# Substitutions in a minibinder against Coemansia dynein light chain

The binder covers a β-sheet surface of dynein light chain from an unclassified Coemansia, where hydrophobic side chains lie among polar and charged ones. It is a 65-residue minibinder that lays two helices across these strands. All structures and outcomes described here come from computation, and none has been checked by experiment.

Target sequence: MTHETNECAVQPSIMHKFRASVAQPILHSILHAELAHAVYMAEQVEALGTKLGVEISSRLASEPGWDRYKFITNVVVSQPGPGSRMSSSCVWDSNCDCVVRESFVSPNIRCTASVFAIYCY

Starting binder sequence: HSSIKISKIIKIIIKALIKKLVKAIVILMEEIEDDEEDEEENKKNKKEIKSYMKLIKFLLSLLDN

Predicted structure:
Amino acid sequence: MTHETNECAVQPSIMHKFRASVAQPILHSILHAELAHAVYMAEQVEALGTKLGVEISSRLASEPGWDRYKFITNVVVSQPGPGSRMSSSCVWDSNCDCVVRESFVSPNIRCTASVFAIYCY
Amino acid sequence: HSSIKISKIIKIIIKALIKKLVKAIVILMEEIEDDEEDEEENKKNKKEIKSYMKLIKFLLSLLDN
């Protein structure tokens, strides 16, 4: 198997680079704070998803050091279900972009947030 | 005003396309998570995700200028 080295012509410094390992605890904290006592209600799903999406994007954009990123957040709120544990995951371009996902599951509600962190010089 | 309106309409279309690509990526990631044992399909889905991410980045660059 060949080892491939990719270089970005412009890369953020380590202080300015988005890292999923920093972002996922932030996502987890927001989801727990907003959903720990929430109950799934079909008529409120869209509004709750929008509220969470705005809150997550605003919080990540306020992080000092990530000024050059644009964040797009997709939030899906659903009913709790059997075997519904979702893991954190990350898929990224070789340059600096990635998608991170974080799930919150309780007996009363389920939510998955997907954040697209896209580096803009 | 017509050049301004054409540019504004193009930006609206670009934003709508970005939203569709975001939703497509979410669906592909869910398919990977739902059927972890189908490694060949998951490899195809991951390749598709990376392609869509490059498109989103390109479309975002058009909105910045």

In the starting model, binder helix 1 places V22, I25 and V26 against target F116, and M29 against target V99 and R101. Helix 2 contributes I49, M53, I56, K57 and L60. Binder E33, K57 and D64 form salt bridges with target R101, D97 and K70, respectively.

Each design is made from, and compared with, the parent, meaning the best design so far. Substitutions always refer to the binder.

## M29A+E30Q+E33R+L60Y

M29A+E30Q+E33R+L60Y is a much poorer predicted binder than the starting design, which remains the parent. The variant has no reliable placement on the target. Alanine removes most of the side chain that lies against target V99 and R101, while E33R puts a positive charge where an acid pairs with R101. Either could contribute, but the substitutions are not separated here.

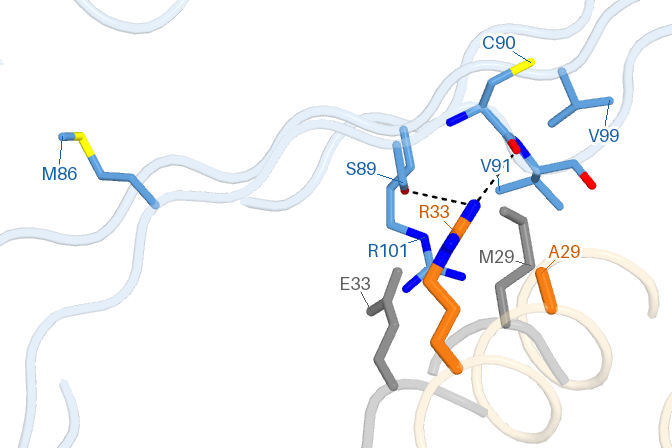
M29A and E33R near target V91, V99 and R101, with old side chains in gray, new ones in orange and target residues in blue. The close-ups each come from a single predicted structure, whose polar contacts are dashed; the discussion ignores those that don't recur across predictions.

## K23N+V26Q+I49M+K50Q

With K23N+V26Q+I49M+K50Q, predicted binding is greatly reduced, and the binding mode becomes uncertain. In the parent, the two lysines only graze target N74 and W92. V26 sits against target N74 and F116, and I49 against target V91, so disturbing these closer contacts is the likelier cause.

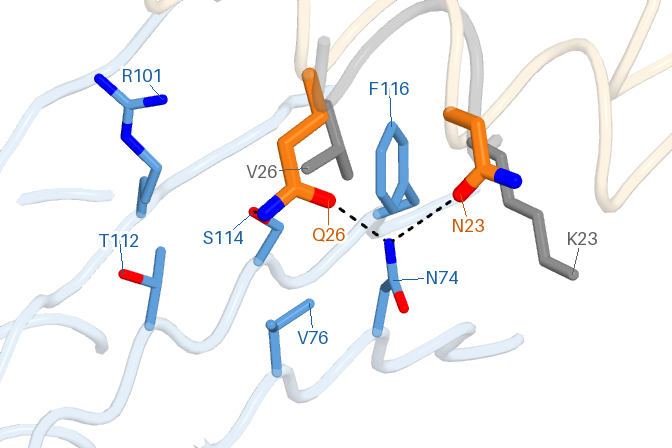
V26Q and K23N near target N74, V76 and F116.

## V26Q

V26Q alone is predicted to be strongly deleterious. It is enough to leave the complex poorly defined without the other substitutions of the previous design. A longer, polar glutamine plausibly fits badly where the compact valine meets target N74 and the F116 ring.

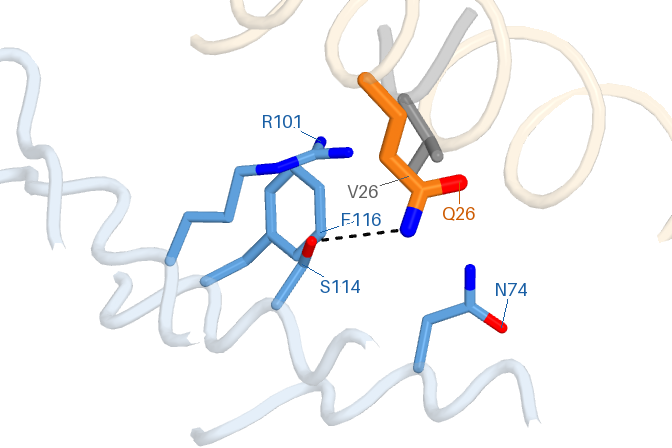
V26Q with target N74, R101, S114 and F116.

## V22E+M53L+L60P+D64E

The modelled interaction gets much weaker with V22E+M53L+L60P+D64E, and no dependable arrangement emerges. V22E brings a charge to a position beside target F116, and M53L reshapes a contact with target V99 and F116. Proline may distort helix 2 where L60 meets target K70 and I118. The loss cannot be assigned to any one of these.

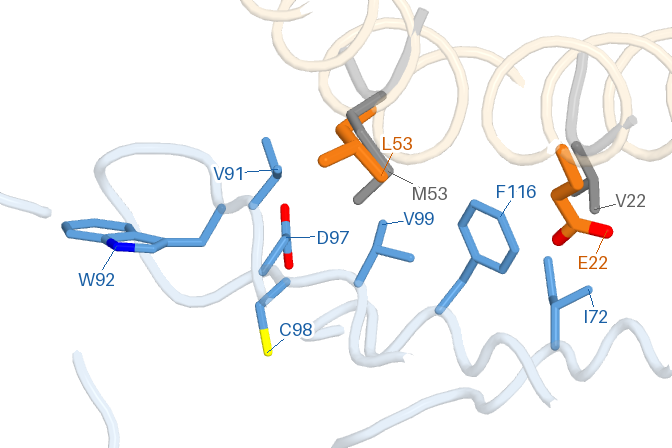
M53L and V22E near target I72, V99 and F116, with the variant laid onto the parent's pose.

## V26Y

V26Y has far lower predicted affinity. The valine's contacts with target N74 and F116 give way to an uncertain placement of the whole binder. Since both an amide and an aromatic ring fare badly, the space at this helix 1 position may be too tight for a larger side chain.

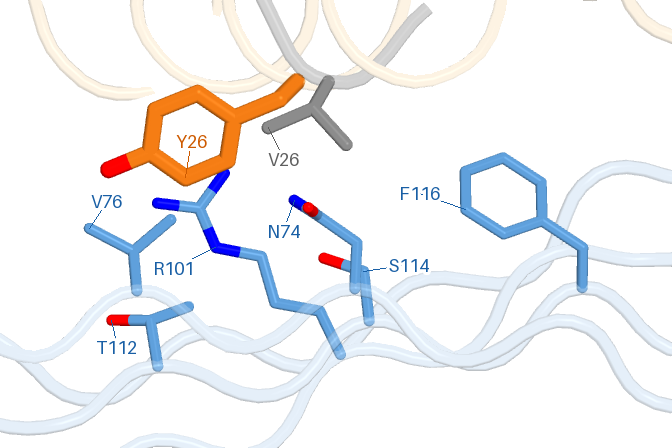
V26Y with target N74, V76 and F116.

## M29Q

M29Q makes a much poorer predicted binder, with no clear docking position. Methionine rests against target V99 and R101 in the parent. Glutamine has a similar length but a polar tip, which suggests that nonpolar character matters at this site.

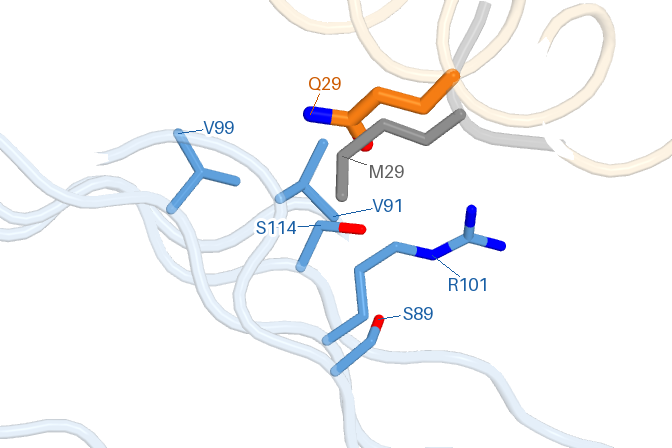
M29Q near target V91, V99 and R101.

## D64N

D64N leaves predicted binding essentially unchanged and is not carried forward. Near the end of helix 2, the salt bridge to target K70 becomes a hydrogen bond to the same lysine. A neutral polar partner appears to serve about as well as a charged one.

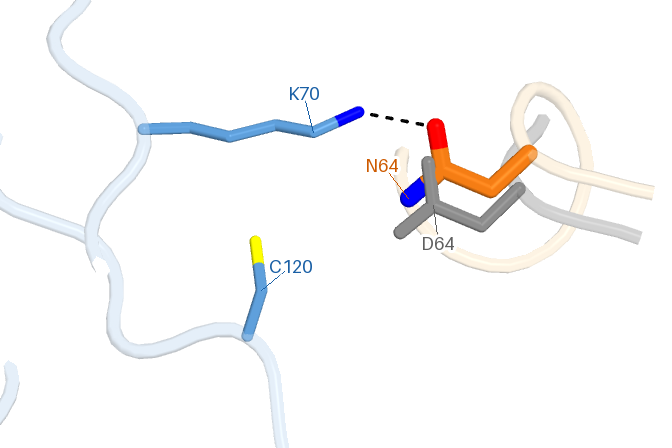
D64N with target K70 and C120.

## V22P+E30M+K57R+L60I

Predicted affinity is much lower for V22P+E30M+K57R+L60I. R57 keeps the salt bridge to target D97 and adds a hydrogen bond to the backbone of target Y119. I60 retains the leucine's partners, and binder I18 gains contact with target I72. P22 still touches target F116 but loses N74. These modest changes do not explain so large a drop, although proline may strain helix 1.

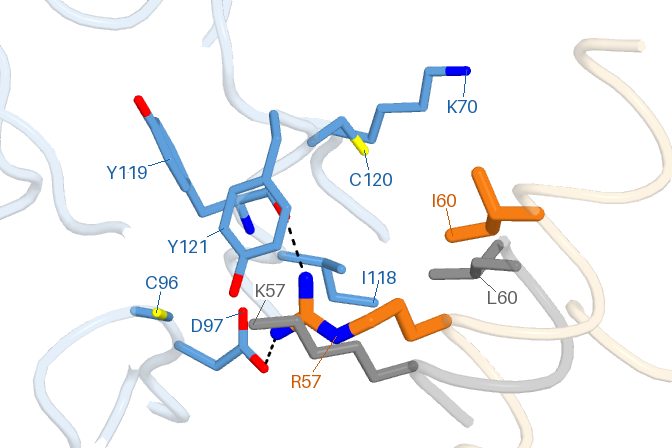
K57R and L60I near target K70, D97, I118 and Y119.

## I18L+I49W+K50F+K54Y

I18L+I49W+K50F+K54Y is predicted to be highly deleterious, and the binder cannot be positioned reliably. In the parent, I49 contacts target V91, while I18, K50 and K54 only brush target I72, W92 and D93. Three new aromatic rings on helix 2 may crowd this part of the interface.

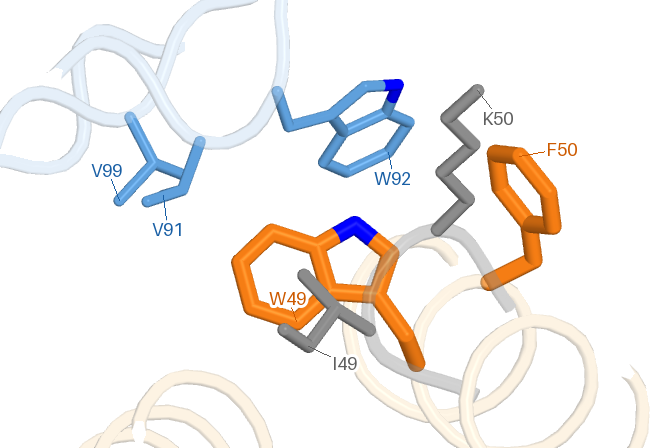
I49W and K50F near target V91, W92 and V99.

## K57Q

K57Q sharply reduces predicted binding and leaves the complex without a well-defined geometry. The parent's lysine lies along target I118 and pairs with target D97. Glutamine cannot form that salt bridge, which may account for the loss in this otherwise unchanged sequence.

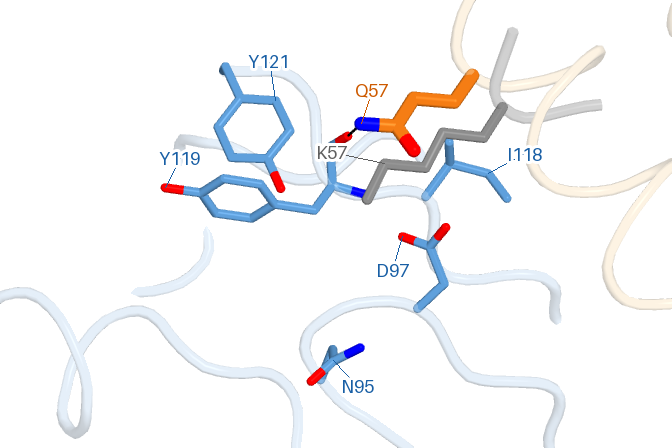
K57Q with target D97, I118 and Y119.

## I6L+A24G+M29F+E30D

I6L+A24G+M29F+E30D is a far poorer predicted binder. Yet F29 adds target V91 to the methionine's contacts, and D30 forms a salt bridge with target R101, so the contacts do not explain the result. Positions 6 and 24 make no lasting contact with the target, but glycine at 24 could destabilize helix 1.

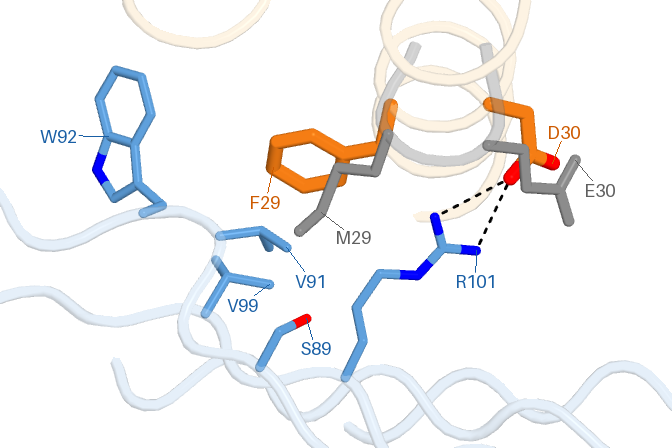
M29F and E30D near target V91, V99 and R101.

## I25S+E30D+K57Q+L60Y

I25S+E30D+K57Q+L60Y is predicted to be roughly neutral, and the starting design stays the parent. S25 still touches target F116, and D30 pairs with target R101. Q57 loses target D97 but hydrogen-bonds to the Y119 backbone, while Y60 keeps target K70 and trades I118 for I72. Given the cost of K57Q alone, its companions seem to compensate, though it is unclear which ones do so.

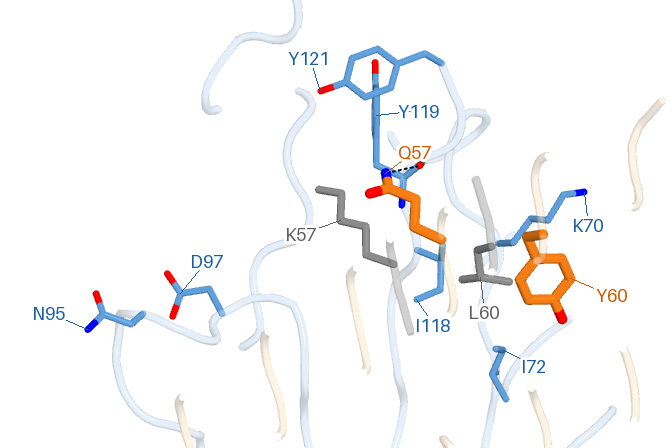
K57Q and L60Y near target K70, I72, D97 and Y119.

## E30R

E30R makes the modelled interaction much weaker. Both glutamate and arginine only skim target R101, so direct contacts say little. A reasonable inference is that reversing the charge replaces attraction to R101 with repulsion.

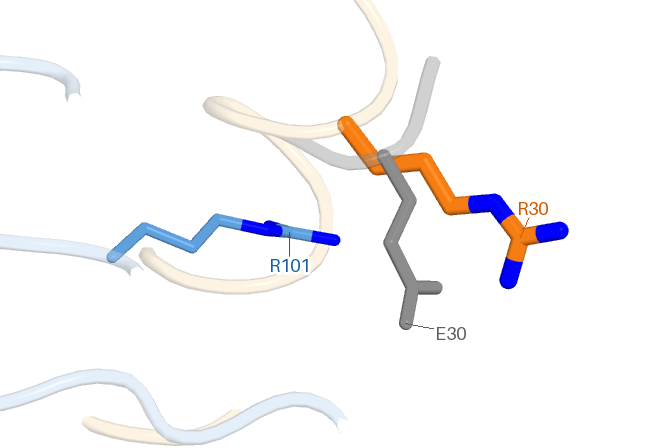
E30R beside target R101.

## M29F

M29F alone improves predicted binding, and this design becomes the parent. The ring keeps target V99, gives up R101, and reaches V91 and W92. Nearby, binder E30 gains a salt bridge with target R101, and binder M53 gains contact with target W92 and D97.

Phenylalanine probably covers this hydrophobic patch more fully than methionine. The earlier loss with I6L+A24G+M29F+E30D therefore seems to arise from the accompanying substitutions or their combination with F29.

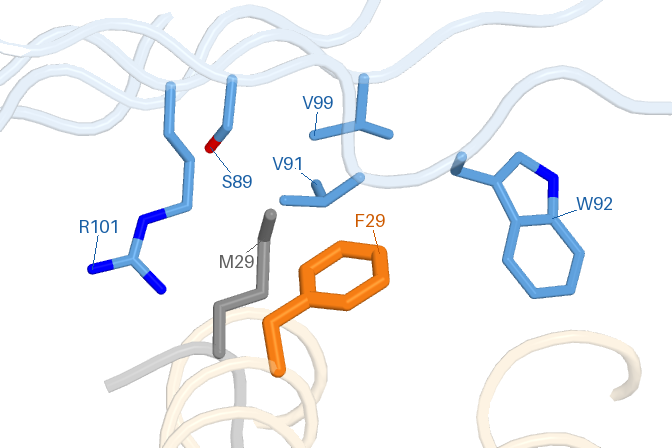
M29F with target V91, W92, V99 and R101.

## F29I+E30K+K50R+I56T

F29I+E30K+K50R+I56T has lower predicted affinity than the new parent and is not kept. Contact with target W92 disappears at binder positions 29 and 49 and becomes marginal at 50. K30 cannot form the salt bridge to target R101, and position 56 stays peripheral. Binder V22 also loses target N74, and M53 loses target D97. Poorer coverage of W92 and the charge reversal are both plausible causes.

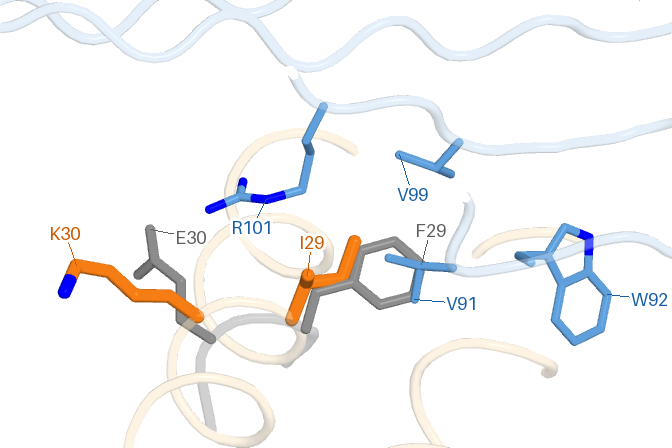
F29I and E30K near target V91, W92, V99 and R101.

## H1Y+F29D+M53Y+L60W

For H1Y+F29D+M53Y+L60W, predicted binding is severely reduced, with no trustworthy placement. H1 has no stable target contact in the parent, but F29D puts a charge at the position facing target V91, W92 and V99. Bulkier rings may also fit poorly where M53 meets target V99 and F116 and where L60 meets target K70, I72 and I118.

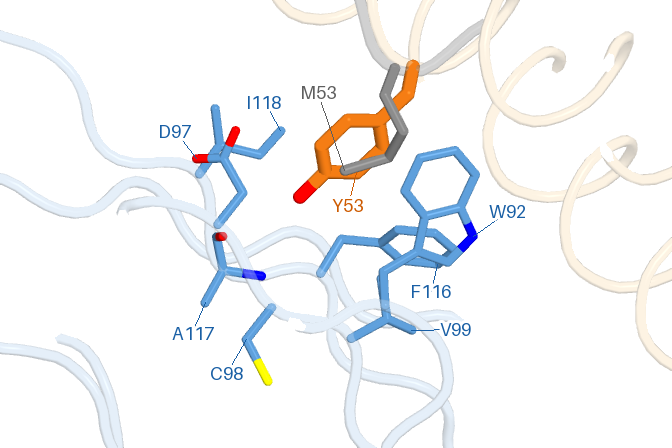
M53Y among target W92, D97, V99, F116 and I118.

## I27S

I27S is a poorer predicted binder. Neither side chain makes a persistent target contact, yet the interface shifts. Binder E30, I49 and M53 lose target R101, W92 and D97, respectively, while F29 picks up R101. Isoleucine may help support the binder's helices, so that a small polar replacement acts indirectly.

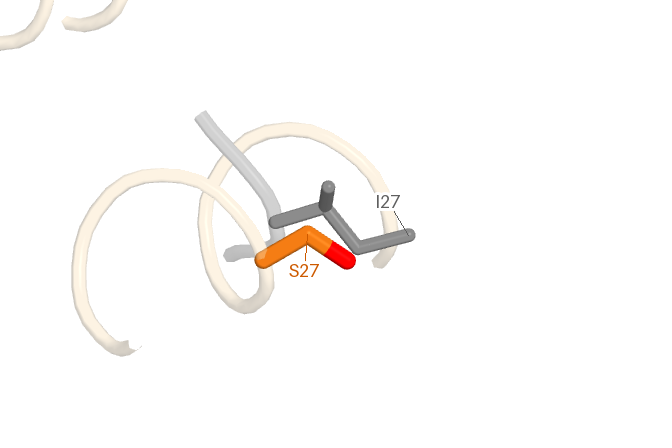
I27S, with no target residue close enough to be drawn.

## F29A

With F29A, predicted affinity is far lower, so the parent keeps F29. Alanine still touches target V91 but no longer reaches W92 or V99. This single substitution supports the idea that the patch needs a large nonpolar side chain.

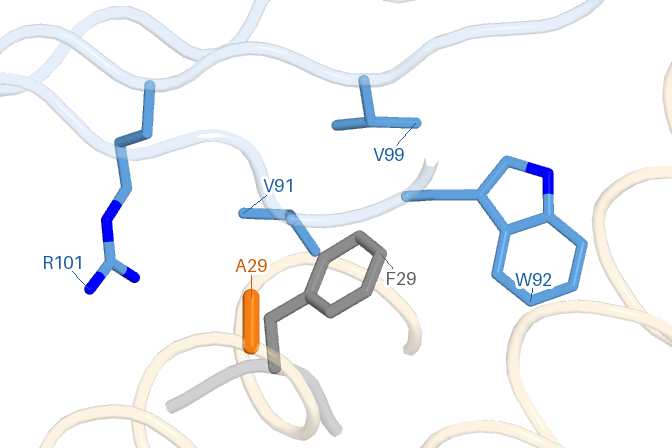
F29A with target V91, W92, V99 and R101.

## I13Q+I25V+E30D+F58Y

I13Q+I25V+E30D+F58Y is predicted to be beneficial, and all four substitutions are carried forward. The shorter V25 and D30 preserve the contact with target F116 and the salt bridge with target R101. Positions 13 and 58 have no regular target partner before or after. Binder K57 gains a hydrogen bond to the backbone of target N95, whereas V22 loses target N74 and M53 loses target D97 and I118. This mixed picture does not explain the gain or single out a substitution.

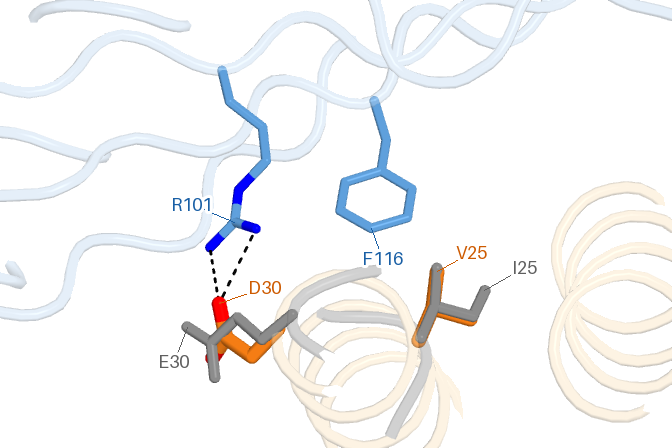
I25V and E30D with target R101 and F116.

## The final design

The best design overall is I13Q+I25V+M29F+E30D+F58Y. It is a much better predicted binder than the starting design, and its interface is modelled with confidence.

Final binder sequence: HSSIKISKIIKIQIKALIKKLVKAVVILFDEIEDDEEDEEENKKNKKEIKSYMKLIKYLLSLLDN

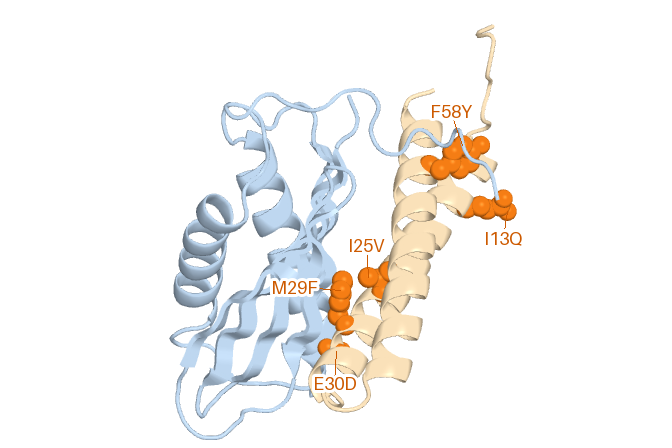
The whole final complex, with the target in pale blue, the binder in pale orange and side chains that differ from the start as orange spheres.

## What this target wants from a binder

The predictions favor a hydrophobic center with side chains matched to the space available. On helix 1, phenylalanine is the best residue tried at 29, covering target V91, W92 and V99, while compact valines at 22, 25 and 26 surround target F116. On helix 2, I49, K50 and M53 meet target W92, M53 also reaches V99 and F116, and L60 covers target I72 and I118. These helix 2 positions change only in combinations, so their individual preferences are less certain.

Around that center, the models favor complementary polar groups: acids at binder 30 and 33 for target R101, lysine at 57 for target D97, and aspartate or asparagine at 64 for target K70. Binder K54 also pairs with target E7 in the final model.

The predictions argue against larger residues at 26, small or polar residues at 29, positive charge facing target R101, and serine at 27, even though that position lies outside the interface. Proline or glycine within the helices also looks unfavorable, although that evidence comes only from combined substitutions.